# Side-chain changes in a nanobody against a Bradyrhizobium immunity protein

The starting design is a nanobody (VHH) that sits with its CDR2 and nearby framework against a contact-dependent growth inhibition system immunity protein from Bradyrhizobium.

Target sequence: MFGIVENAMLSEPRTLEQIDGQDWGEPETAPTGMVARCLRLRRTPLKDFTVSDLRLMIGQQIGLRTLVPRALQLVSNEPLLEADFYPGDLLCALLHVDKAYWSDSSVELGQLVLIARAVMPRGGRIADECQSFLTEA

Starting nanobody: EVQLLESGGGEVQPGGSLRLSCAASGFTLKSYNMSWYRQAPGKQREWVSHIVTMGYQFYAESVKGRFTISRDNAKNTLYLQMSSLRAEDTAVYYCARGPRGWGEKNAVWGQGTLVTVKP

Backbone model:
Amino acid sequence: MFGIVENAMLSEPRTLEQIDGQDWGEPETAPTGMVARCLRLRRTPLKDFTVSDLRLMIGQQIGLRTLVPRALQLVSNEPLLEADFYPGDLLCALLHVDKAYWSDSSVELGQLVLIARAVMPRGGRIADECQSFLTEA
Amino acid sequence: EVQLLESGGGEVQPGGSLRLSCAASGFTLKSYNMSWYRQAPGKQREWVSHIVTMGYQFYAESVKGRFTISRDNAKNTLYLQMSSLRAEDTAVYYCARGPRGWGEKNAVWGQGTLVTVKP
């Protein structure tokens, strides 16, 4: 009998700040709107994150242990999902995650490699990003 | 009393590297959020990078992957390591101490150091 494995983030009431115990400061002290938004997201219940929130935080390399699994699930279902700016921008954020993250996450790396290979035949900008990632992997 | 003094600017070829320093006096650098800004001739000052007190680093999209902000708390000095420099990086670079919270409104600024990337 199969159970459906749901991503734990969808029901997680805690924030990244509560999970890691780090105080990054008040959003009002931020130098830009982008930094302020990241600081607010550190204090946002994970269950309330939008796809746009995932793209931003992963793009800034924040909370990767918590956020990458959900993002991988989303792009596995819809590789060209548009979070903010263009089709595949969430996938691109994942492709740019620091190599050090993947050294301890071989299963997740394998998943991303399979997605990148599946996307490459579609051509265009996203295929170039996938090719660059696969060459360095 | 409170002062920020930038140094390390100069001329560099495209693709080159420079490290900027910002010596802080009159306060403990690690107790404040710190930033780098730059201002190209005829343009408005733009944000480059930010480090929060616990050490996490943020970057403007235009410099991400090429610039690294860091600090040496023992020397009370902030750094900006710049690599893969481009002509559009030519600017006066400023460090800034961020406001401390709700009641503090103004950043403290240094006088700047000029970086010139030859065309």

All structures and binding outcomes here are computed, not measured. Numbering runs sequentially along each chain, without an antibody scheme.

In CDR2, F58 lies against target W24, V35, C38 and I62. Binder V52, M54 and Y56 also meet target W24, a loop residue, while binder H50 touches target P31. Framework W47 covers target P31, T32, M34 and V35. Hydrogen bonds join binder N33 to target T29, and binder Y56 and K64 to the target backbone.

## Design 1: Y56V

Problem: In CDR2, Y56 rests on target W24 and I62 and hydrogen-bonds to the backbone of target Q60 and Q61. What does a small valine do here?

Solution: Computed binding goes up, and this becomes the running best. V56 keeps only the W24 contact, while the backbone of binder Y59 gains a hydrogen bond to target Q60. Less bulk may let this stretch settle against the target.

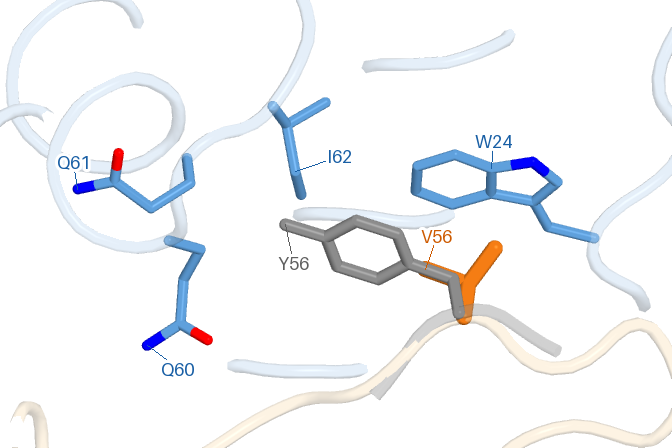
Y56V beside target W24, Q60, Q61 and I62, with the old side chain gray, the new one orange and target residues blue. Dashes in these pictures mark polar contacts in a single prediction; the text follows the consensus of the predictions, so the two can differ.

## Design 2: F58Y/Y59P

Problem: Binder F58 contacts target W24, V35, C38 and I62, and its neighbor Y59 makes the backbone bond to target Q60. How do tyrosine and proline fare?

Solution: The design is a far poorer predicted binder and is set aside. The model finds no reliable placement for it. A hydroxyl may be unwelcome in the nonpolar patch, or proline may distort the backbone; the two effects cannot be separated.

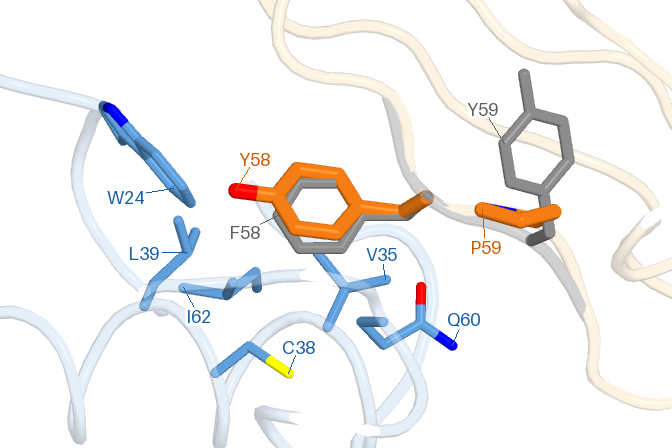
F58Y/Y59P laid onto the earlier pose, with target W24, V35, C38, L39, Q60 and I62.

## Design 3: M54W/F58V/R100Y

Problem: Binder M54 touches target Q22 and W24, binder F58 occupies the nonpolar patch, and R100 in CDR3 grazes target T29. What follows from replacing all three?

Solution: Computed binding drops sharply, so the running best stands. No dependable pose emerges. Valine may be too short for the patch, though either new aromatic residue could also contribute.

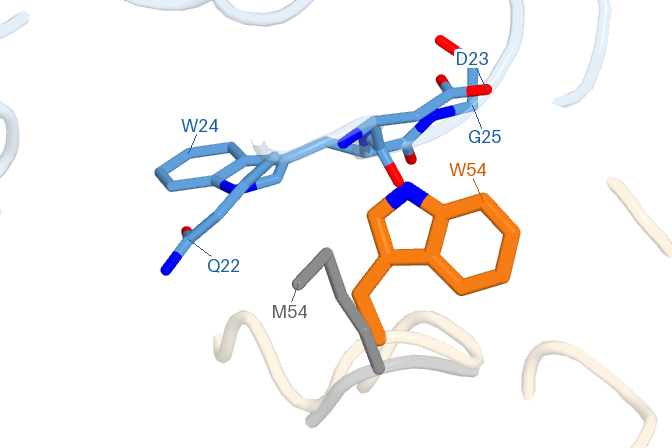
M54W laid onto the earlier pose, near target Q22, D23, W24 and G25.

## Design 4: F58L

Problem: Binder F58 presents its ring to target W24, V35, C38 and I62. What happens with leucine, also hydrophobic?

Solution: This change is predicted to impair binding severely and is not kept. The nanobody can no longer be placed with confidence. Hydrophobicity alone seems insufficient, and the patch probably needs the ring's size and flat face.

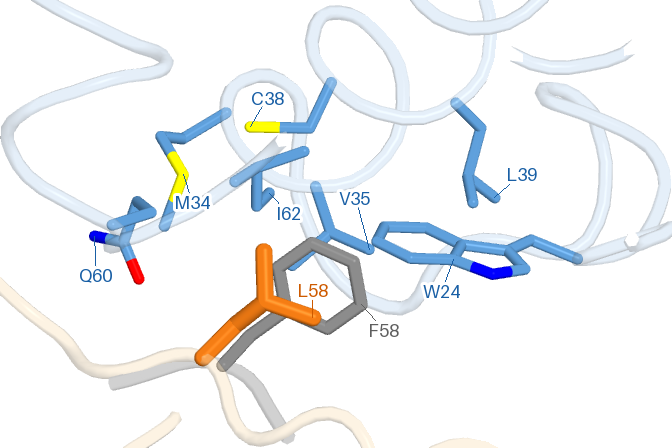
F58L among target W24, M34, V35, C38, L39, Q60 and I62.

## Design 5: H50M

Problem: H50, at the start of CDR2, leans on target P31. How does a flexible methionine compare?

Solution: By the model, the design is much less likely to bind, and H50 stays. With no trustworthy pose, the reason is uncertain, but histidine's compact, polar ring may fit against the proline in a way methionine cannot.

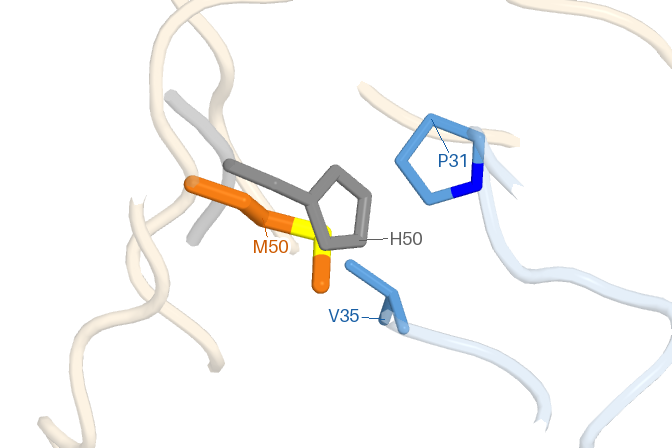
H50M next to target P31 and V35.

## Design 6: W102K

Problem: W102 in CDR3 has no consistent contact with the target. Does lysine there matter?

Solution: The result is a better predicted binder, so W102K joins Y56V in the running best. K102 just reaches target E28. Attraction between opposite charges may help, as may removing a bulky, unengaged ring.

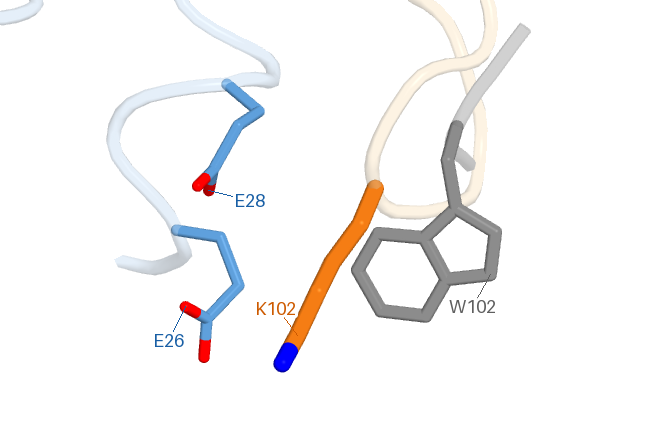
W102K with target E26 and E28.

## Design 7: N33D/V52T/G103S

Problem: In the running best, N33 in CDR1 only brushes target T29, V52 in CDR2 grazes target W24, and G103 in CDR3 has no stable contact. What do more polar residues bring?

Solution: Computed binding falls steeply, and none is kept. The changed positions contact the target much as before, though binder P99 loses its packing on target T29. The contacts do not explain so large a fall; a new charge or hydroxyl at the interface may be costly.

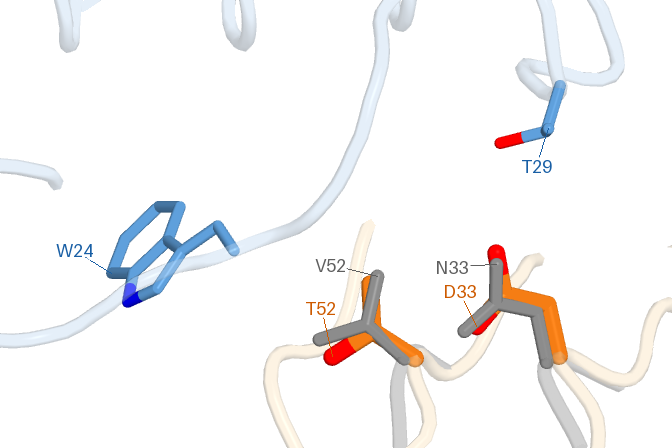
N33D and V52T near target W24 and T29.

## Design 8: H50Q/F58R

Problem: Binder H50 meets target P31, and binder F58 covers the patch around target W24 and V35. What if glutamine and arginine replace these rings?

Solution: The pair is predicted to impair binding greatly and is dropped. No convincing complex forms in the model. Burying arginine's charge is probably unfavorable, although H50Q may share the blame.

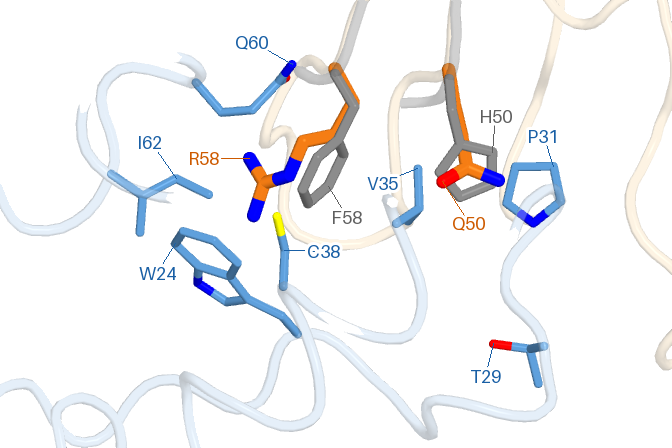
H50Q/F58R laid onto the earlier pose, with target W24, T29, P31, V35, C38, Q60 and I62.

## Design 9: M54L

Problem: M54 in CDR2 lies against target Q22 and W24. What is the effect of branched leucine?

Solution: Computed binding is about the same, and M54 remains. L54 keeps Q22 but loses W24, and binder K64 stops packing against target G59. Those lost contacts appear to matter little.

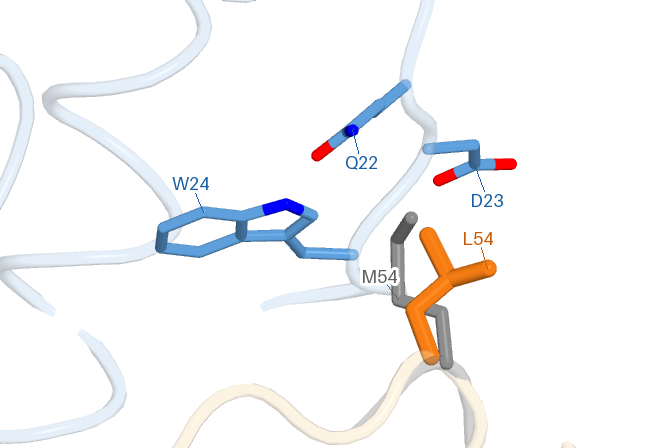
M54L beside target Q22, D23 and W24.

## Design 10: V52I/Y59M

Problem: Binder V52 makes only glancing contact with target W24, and binder Y59 bonds through its backbone to target Q60. How do isoleucine and methionine perform?

Solution: Together they are predicted to improve binding, and both enter the running best. I52 now rests against W24 and M59 preserves the backbone bond, although binder P99 loses its packing on target T29. Isoleucine's extra carbon plausibly fills a gap, but this design alone cannot assign credit.

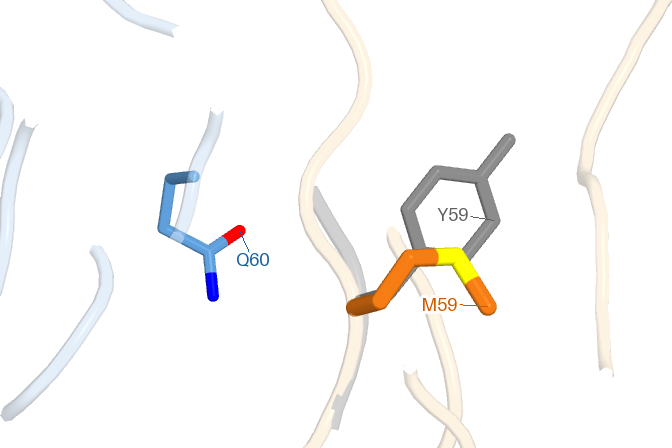
Y59M with target Q60.

## Design 11: S35N/V56I

Problem: S35 in CDR1 skims target P31, and V56 in CDR2 sits on target W24. What comes of enlarging both a little?

Solution: Predicted binding hardly moves, so neither is carried forward. Binder N35 meets P31 more fully and I56 stays on W24, suggesting that added contact need not add stability.

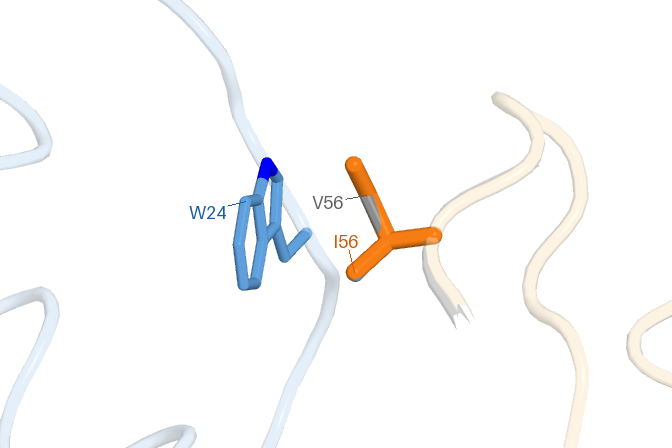
V56I against target W24.

## Design 12: H50R/I52F/Q57H

Problem: In CDR2, H50 contacts target P31, I52 contacts target W24, and Q57 lightly touches target Q60. How does the interface respond to these replacements?

Solution: This is a much poorer predicted binder, and the running best holds. The pose shifts. R50 hydrogen-bonds to the backbone of target T29, F52 reaches target W24 and L39, and H57 has no lasting contact. Binder N33 and T53 gain hydrogen bonds, and binder V56 meets target I62. However, binder W47 loses target M34 and V35, and binder F58 loses W24. Larger side chains may pry apart central packing that the new bonds cannot replace.

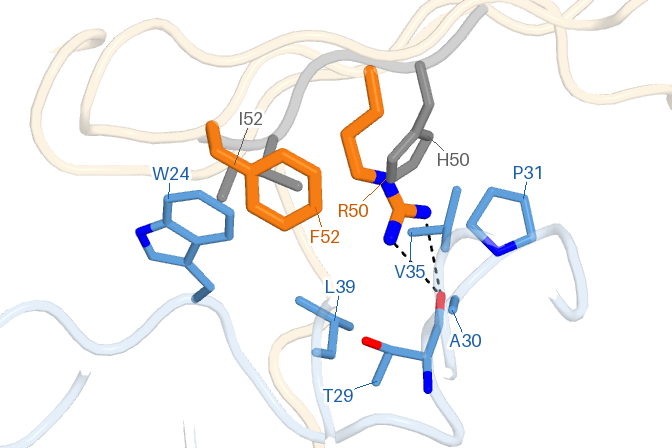
H50R and I52F among target W24, T29, A30, P31, V35 and L39.

## Design 13: M59Y

Problem: Binder M59 holds target Q60 by a backbone hydrogen bond. What does restoring tyrosine do?

Solution: Computed binding stays roughly level, leaving the running best as it is. Y59 makes the same bond, which seems indifferent to which of these side chains is present. This points to V52I as the useful change in design 10.

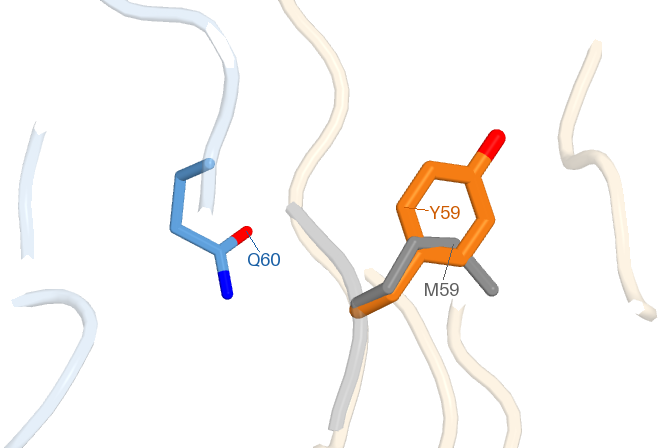
M59Y with target Q60.

## Design 14: Q57T/M59Y/G101V

Problem: Binder Q57 brushes target Q60, binder M59 bonds to it through the backbone, and G101 in CDR3 grazes target T29. What results from tyrosine plus two beta-branched residues?

Solution: The design is more likely to bind, by the model, and becomes the running best. Contacts at the changed positions stay similar, while binder P99 regains its packing on T29. Since M59Y alone is neutral, Q57T, G101V or the combination probably helps, perhaps by restraining the backbone.

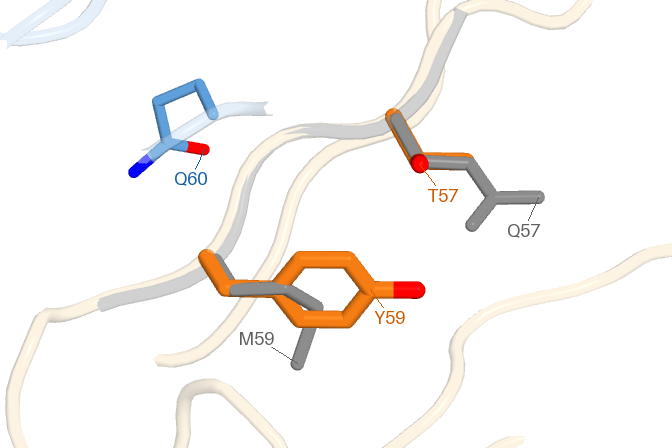
Q57T and M59Y beside target Q60.

## Design 15: V56M/F58I/P99N

Problem: Binder V56 touches target W24, binder F58 spans target W24, V35, C38 and I62, and P99 in CDR3 rests on target T29. How does this trio of changes fare?

Solution: Computed binding goes far down, and all three are discarded. M56 still meets W24, but I58 lies against target M34, V35 and Q60, giving up W24, C38 and I62. N99 scarcely reaches T29. Losing the ring is a likely cause, given F58L, though it is not isolated here.

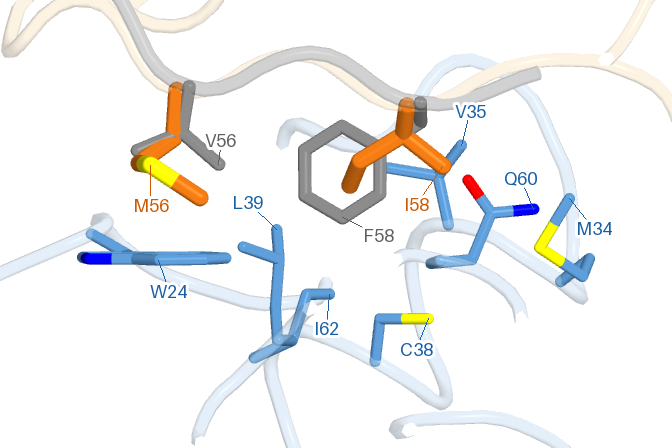
V56M and F58I with target W24, M34, V35, C38, L39, Q60 and I62.

## Design 16: V56I

Problem: Binder V56 sits against target W24. What does isoleucine do as the only change?

Solution: The model finds binding about as likely as before, and V56 is retained. I56 touches the same tryptophan, so its extra carbon apparently adds little.

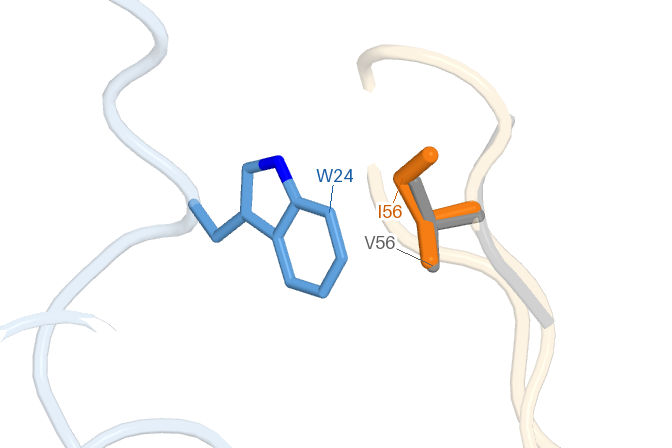
V56I next to target W24.

## Design 17: M54K

Problem: Binder M54 contacts target Q22 and W24. What happens with a charged lysine?

Solution: Predicted binding is essentially unchanged, and the running best keeps M54. K54 only skims target D23 and W24. As with leucine, reduced packing costs little, suggesting a peripheral position.

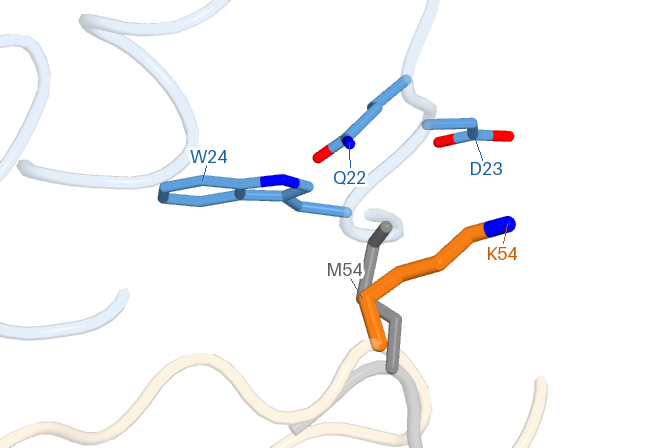
M54K near target Q22, D23 and W24.

## The overall best: V52I/Y56V/Q57T/G101V/W102K

Design 14 is the overall best, a far better predicted binder than the start, with a confidently modelled interface. Binder position 59 is back to its original tyrosine.

Final nanobody: EVQLLESGGGEVQPGGSLRLSCAASGFTLKSYNMSWYRQAPGKQREWVSHIITMGVTFYAESVKGRFTISRDNAKNTLYLQMSSLRAEDTAVYYCARGPRVKGEKNAVWGQGTLVTVKP

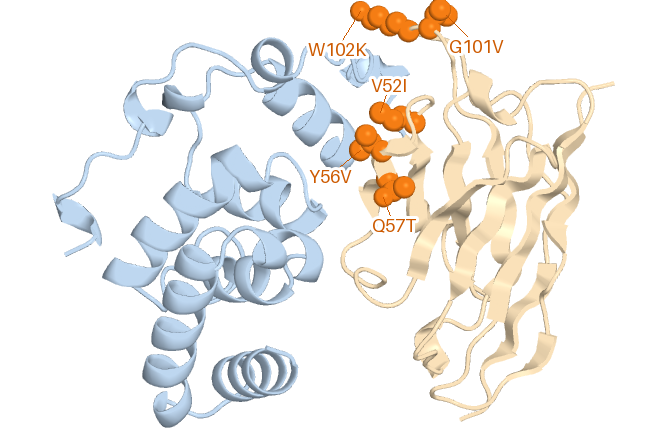
The final complex, with the target pale blue, the binder pale orange and side chains that differ from the start as orange spheres.

## What this target wants

The predictions favor phenylalanine at binder position 58, against target W24, V35, C38 and I62, and histidine at 50, against target P31. Every design replacing either fares far worse. Framework W47 covers the adjoining surface, though its importance is untested.

Around target W24, they favor modest branched hydrophobic side chains: isoleucine at binder 52 and valine or isoleucine at 56. Binder 54 tolerates methionine, leucine or lysine, and 59 makes its backbone bond with tyrosine or methionine. In CDR3, lysine at 102 suits target E28. Binder T57 and V101 are supported only as part of a combination.

The predictions argue against aliphatic or charged replacements for the binder's central rings. With less certainty, because the changes come in groups, they also disfavor tyrosine at binder 58, proline at 59, and polar or bulky aromatic residues at 52.